# Fitting a nanobody to a Bifidobacterium Death-on-curing family protein

This site on a Death-on-curing family protein from Bifidobacterium mixes oily and charged chemistry. Valines, isoleucines and a phenylalanine lie along helix and loop, with arginines and an aspartate close by. A binder has to cover the nonpolar surface without leaving those charges stranded away from water.

Target sequence: MTTSSRGYAPISMSDEEISMLVSSLMDIHREVVKERGFSLGARIPDVVRTQIEGRIESVILSSFGDHFGTTPADRFSDIFEQMAHFAYHMAKGHIFADGNKRTTMISCFSILKSEHIEITTQDAVEARENEVYIYIQQLVTGETGEKDFSDFLRTHSQKMASTEEFKRE

Starting nanobody (VHH): EVQLQESGGGLVQAGGSLRLSCAASGSISDAFFTGWYRQAPGKQREVVAVIFRDGEGVYVDSVKGRFTISRDNAKNTVYLQMNSLKPEDTAVYYCNVFFMRGEIYEEWGKGTLVTVSS

Co-folded model of the target and the binder:
């Protein structure tokens, strides 16, 4: 049983960081669907693209921004609860026609990695066999909840040492 | 494979209303979006309004507040309610469905003419 969640505190993002994350999620999705032989951005009207970006921004703000006078630290007990909230709304929101779950999974790994947190799962050949993907799918269908997903992330997490510290040892 | 047929176009005086319908030959409930475009004489086809799979409609600024897009999945039909019509709304109106399933797949209707006289 771990007795500390220090170093796993919820993160807050500035307006600039939120804008950059919106762009990153669009890029991640583009790569996710590229392996299926098409690109979303080349064929959709600007009004559609703007709406998609707004939906992503809304989810990011609800998870990582301040609202109603509260910070993420007021709303979430740790980063894993925060990430479960983010994953639920990203995947369930049907923001994209295809690739929502995979985009969500990769985004979660990317955000956690930026905080030096690695999630260890069983090796899987295909994305839909990955344990995190399966949890996200169950979130979307309602077979599991945010609490169960946050517990899974927490119990499979490892805080990584800094690159500078690793090189010295 | 899905075929689209628009109806409801015609001649109307400025300030009037029309309701366009687009009947699909099959289900459109899983389309990424469905919508209405228009093409005025000598101009490129432009988007007017789209409705997403979850039912949210979005509009270009020139029609916002005057036009309303809606969908009836049971009838495989998309509607465009056009109020407070202006002469600049004169165009051929086209229905479109946009799928993203392994590949981009679009279908277009043949269009219905809307003429708004001053």

Numbering runs sequentially along each chain, with no antibody scheme. All structures and outcomes here are model predictions, and experiments might show something different. Every edit is in the binder, and each mutant is compared with the template, the best design so far.

## CDR2 and the target helix

Q: What does D54R do in CDR2?

A: The mutant ranks lower. The binder's D54 forms a salt bridge with target R55, whereas the mutant has no reliable placement. Putting one positive charge opposite another probably replaces attraction with repulsion.

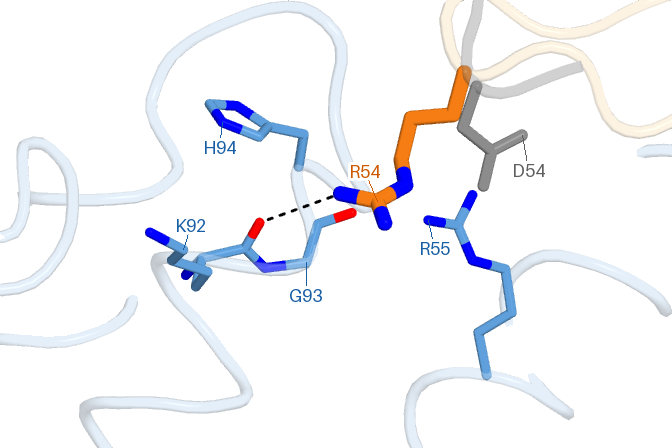
D54R near target R55, K92, G93 and H94, with the old side chain gray, the new one orange and target residues blue. The close-ups each come from a single predicted structure, whose polar contacts are dashed; some don't hold up in repeat predictions, and the text doesn't count them.

Q: How does F52L+Y105T fare?

A: The modelled interface improves, and this becomes the template. In CDR2, F52 rests against target V48, Q51 and R55, which the smaller leucine only grazes. CDR3 position 105 has no lasting contact before or after, and binder M100 loses its contact with target F38. The contacts do not explain the gain, and neither edit can be credited alone.

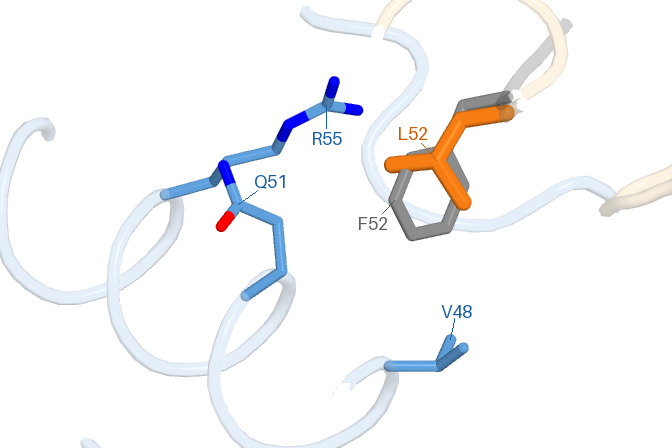
F52L beside target V48, Q51 and R55.

## The CDR loops and the nonpolar surface

Q: What happens with G102R+E103F in CDR3?

A: It is predicted to weaken binding greatly. In the template, G102 skims target R36 and F38, and E103 leans on F38. The mutant finds no convincing pose. Arginine may be unwelcome near R36, or the loop may need glycine's flexibility, but the phenylalanine could also be responsible.

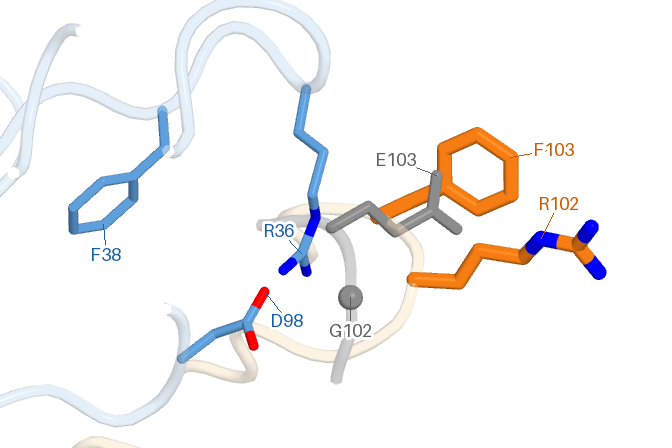
G102R+E103F with target R36, F38 and D98.

Q: What about V58A in CDR2?

A: It comes out far behind in the prediction. The binder's V58 sits against target V47 and Q51, and with alanine the model cannot settle on a placement. This template seems to depend on the nonpolar cover that the branched side chain provides.

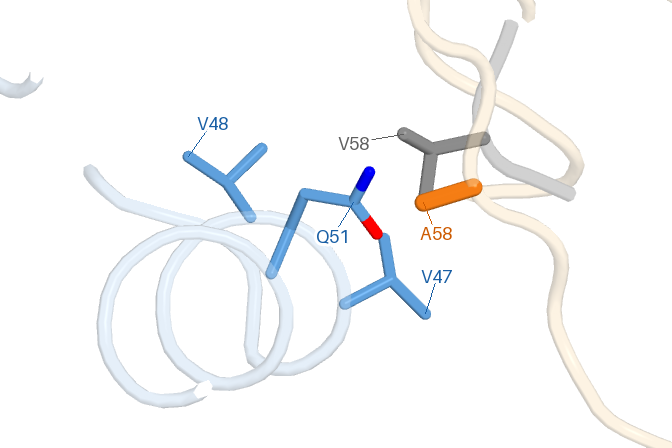
V58A next to target V47, V48 and Q51.

Q: Where does F33L+G102T rank?

A: Much lower. In CDR1, F33 covers target I44, P45 and V48, while G102 lies lightly against target R36 and F38. No dependable pose remains. Leucine lacks the ring's broad face and threonine restricts the backbone, so either could account for the drop.

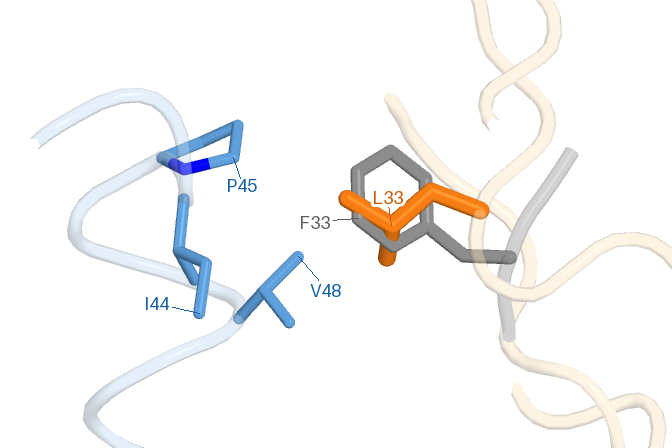
F33L with target I44, P45 and V48.

Q: What is the effect of G102R+I104L?

A: The modelled interface deteriorates sharply. Binder I104 nestles against target F38, L40 and R43, near the light contacts of G102, and the mutant's position is uncertain. Leucine keeps the size but moves the branch, which might spoil the fit. The arginine is an equally plausible cause.

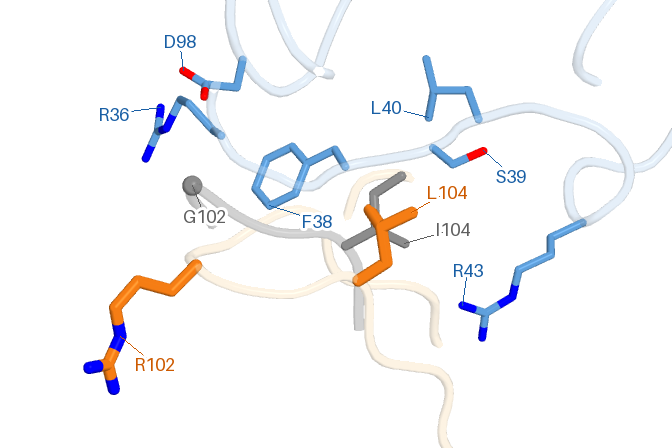
G102R+I104L among target R36, F38, S39, L40, R43 and D98.

Q: How does R101K+E106D perform?

A: This mutant is less likely to bind, by the model. In CDR3, R101 has no persistent partner and E106 just reaches target R43. Both edits preserve charge, yet no trustworthy pose emerges. A shorter acid may fall short of R43, though such faint contacts explain little.

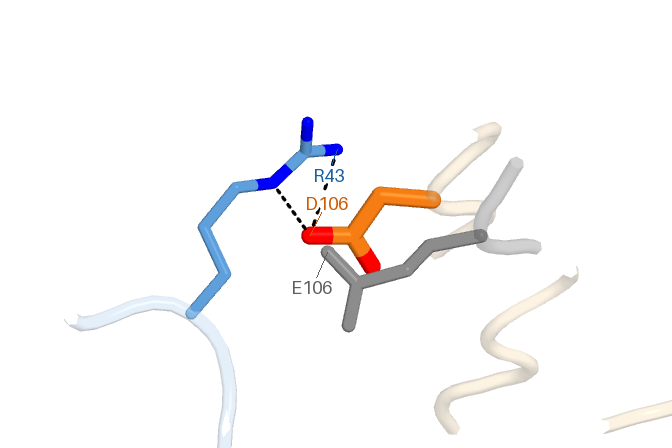
E106D near target R43.

Q: What comes of G102R+E103A+T105V?

A: It ranks far lower, without a credible pose. The edits replace G102 near target R36 and F38, trim the E103 side chain that meets F38, and change T105, which has no regular contact. Every replacement of G102 has accompanied a large drop. That suggests glycine matters here, although it is never changed alone.

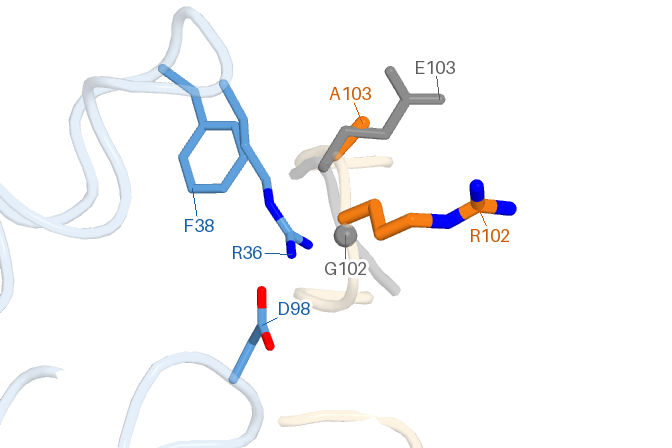
G102R+E103A, with the mutant laid onto the template's pose, beside target R36, F38 and D98.

## The helix face

Q: What does F33L+L52P do?

A: The prediction puts it well behind, and its placement is unresolved. The binder again loses the ring that covers target I44, P45 and V48. Proline replaces a leucine that only brushes target V48, Q51 and R55, but it also removes a backbone NH and may distort CDR2. The two effects cannot be separated.

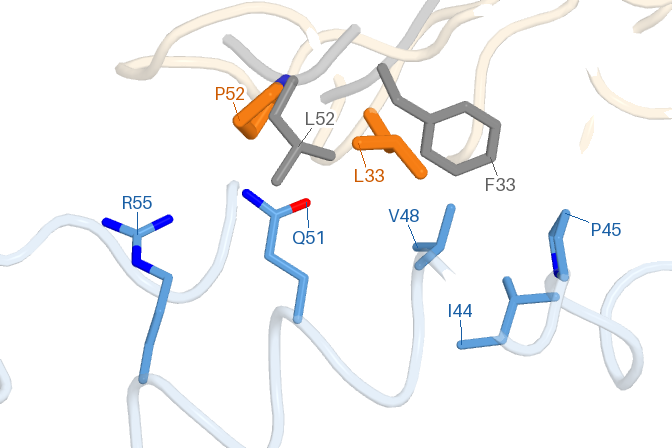
F33L+L52P facing target I44, P45, V48, Q51 and R55.

Q: And V58P?

A: Binding is predicted to weaken severely. Valine's contacts with target V47 and Q51 give way to no clear pose. Proline is also nonpolar, but its ring may fit this surface poorly or disturb the binder's strand.

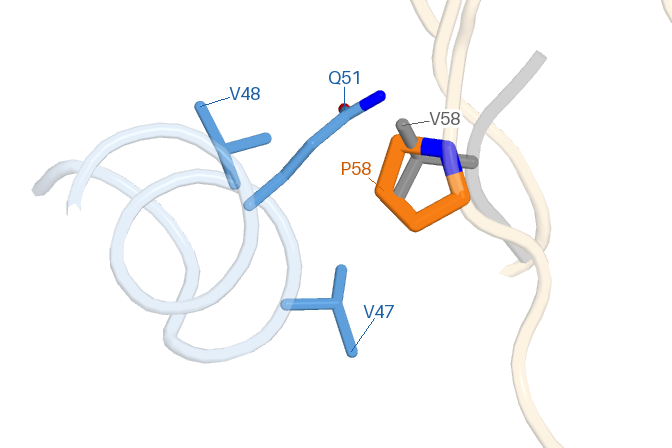
V58P alongside target V47, V48 and Q51.

## The target loop from H94 to D98

Q: What follows from M100G in CDR3?

A: The mutant comes out ahead in the prediction and is the new template. Methionine presses against target A97 and D98, while glycine only grazes these and F38. Elsewhere, binder F32 gains contact with target I95, and binder R53 now rests against target H94 and hydrogen-bonds to it. Removing the side chain may let the other loops settle closer.

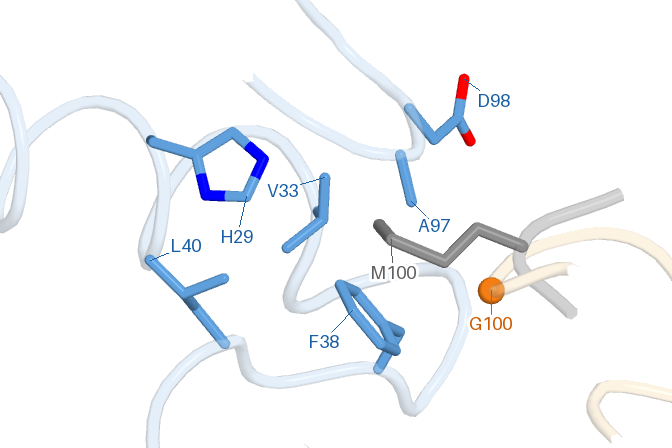
M100G with target H29, V33, F38, L40, A97 and D98.

Q: How does R53E+V58A+R101P compare?

A: It ranks lower. E53 keeps both the packing and the hydrogen bond with target H94, and P101 touches target D98 as arginine did. A58 holds target Q51 but loses V47, while binder V50 gains contact with target V47 and V48, and binder L52 with Q51. Losing positive charge near D98 may hurt, but the contacts single out no cause.

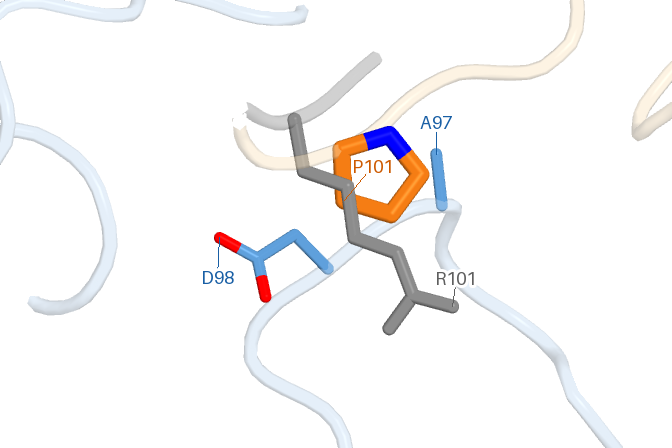
R101P beside target A97 and D98.

Q: What does F32L do in CDR1?

A: The modelled interface deteriorates greatly. The binder's F32 fits against target I52, I95, F96 and A97, and the leucine version has no reliable pose. Since this edit stands alone, hydrophobicity is evidently not enough. The hollow probably needs the size and flat shape of an aromatic ring.

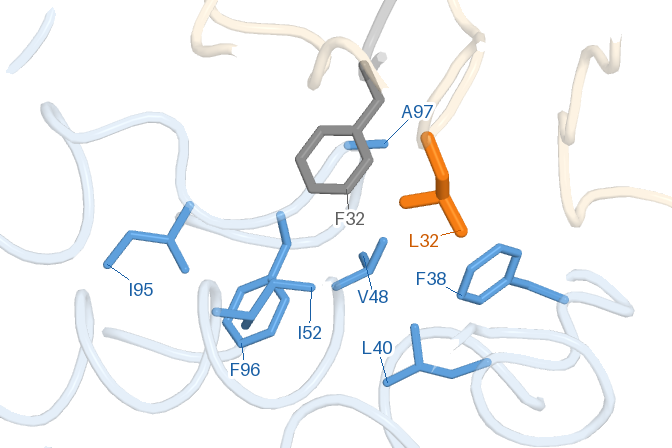
F32L among target F38, L40, V48, I52, I95, F96 and A97.

## Across the helix and loop

Q: What is the result of T34S+V58A+F99W?

A: It is predicted to strengthen binding and becomes the template. CDR1 position 34 makes no lasting contact as either residue, and CDR3 position 99 merely brushes target A97 with either ring. A58 keeps target Q51 and gives up V47. Binder V50 picks up target V47 and V48, binder L52 settles against Q51, and binder E56 loses its hydrogen bond to Q51.

No single edit can take the credit. V58A, so costly on an earlier template, is tolerated here, perhaps because V50 takes over the cover of target V47.

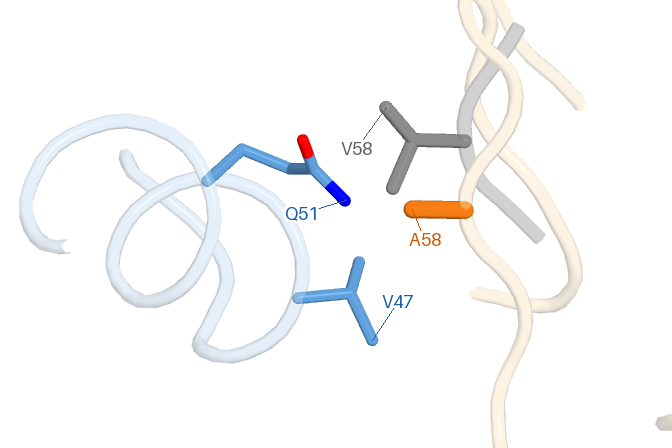
V58A with target V47 and Q51.

Q: How does F32S+G100N+R101Y turn out?

A: By the model, it is much less likely to bind. Serine removes the ring that meets target I52, I95, F96 and A97. Asparagine adds bulk near target A97 and D98, and tyrosine replaces the arginine touching D98. No convincing placement survives. Losing the ring could be enough, judging by F32L, though the other edits may contribute.

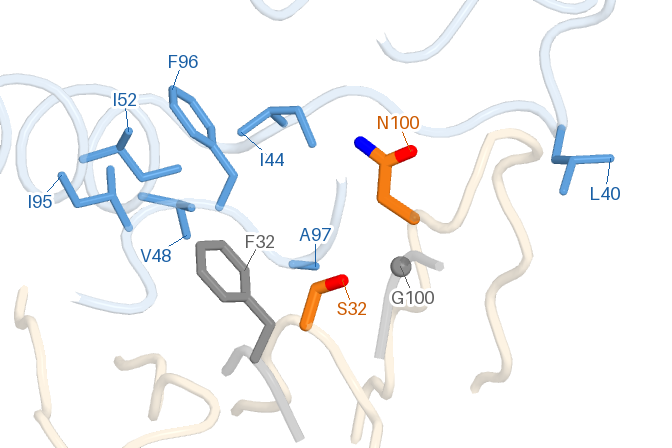
F32S+G100N near target L40, I44, V48, I52, I95, F96 and A97.

Q: What happens with E56Y+W99I+R101L?

A: The mutant falls behind in the prediction. In CDR2, Y56 lies against target Q51, where glutamate only skimmed Q51 and R55, but binder A58 loses Q51. I99 gives up the slight contact with target A97, and L101 leaves target D98 for V33 and L40. The new packing may not repay the loss of charges near target R55 and D98.

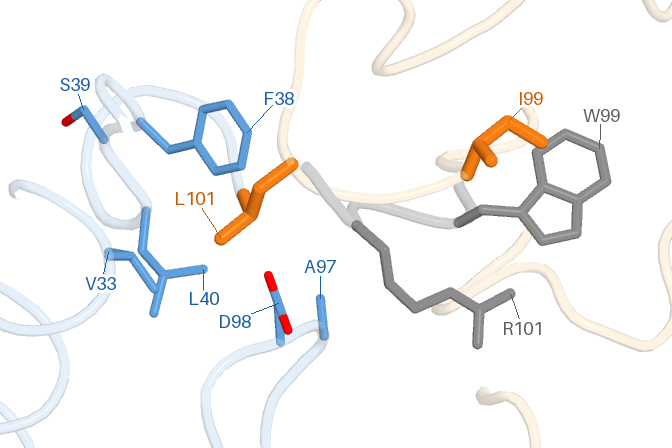
W99I+R101L with target V33, F38, S39, L40, A97 and D98.

## What the target wants

The best design carries T34S+F52L+V58A+F99W+M100G+Y105T. It ranks far above the start, although the model is only moderately sure of its interface.

Final nanobody: EVQLQESGGGLVQAGGSLRLSCAASGSISDAFFSGWYRQAPGKQREVVAVILRDGEGAYVDSVKGRFTISRDNAKNTVYLQMNSLKPEDTAVYYCNVFWGRGEITEEWGKGTLVTVSS

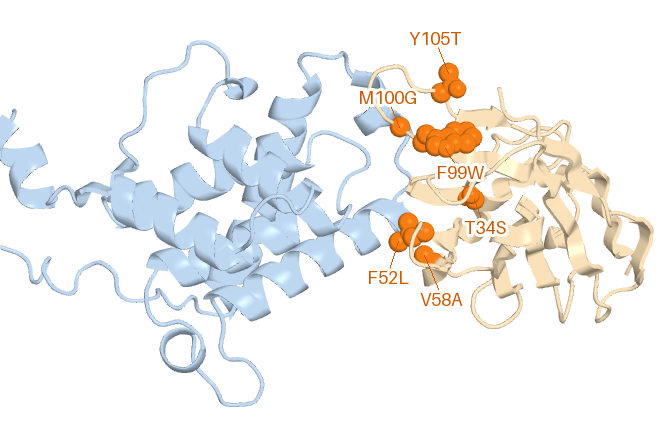
The whole final complex, with the target pale blue, the binder pale orange and side chains that differ from the start as orange spheres.

The predictions favor an aromatic core. Binder F32, against target I52, I95, F96 and A97, has the clearest support. Binder F33 covers target P45 and V48, and binder F98 meets target R43 and I44. Smaller nonpolar residues complete the surface: the binder's framework V47 and CDR2 V50 meet target V47, while L52 and A58 meet target Q51.

At the rim, the predictions favor complementary charges. Binder D54 pairs with target R55, and binder E106 forms a salt bridge with target R43 in the final model. Binder R101 lies against target D98, and binder R53 against target H94. In CDR3, glycine is preferred to methionine at 100 and is probably worth keeping at 102.

The changes to avoid are a positive charge opposite target R55, a smaller side chain at binder position 32 and, less certainly, leucine at 33. Proline at 58 is also disfavored, while alanine there is acceptable only in some sequence contexts.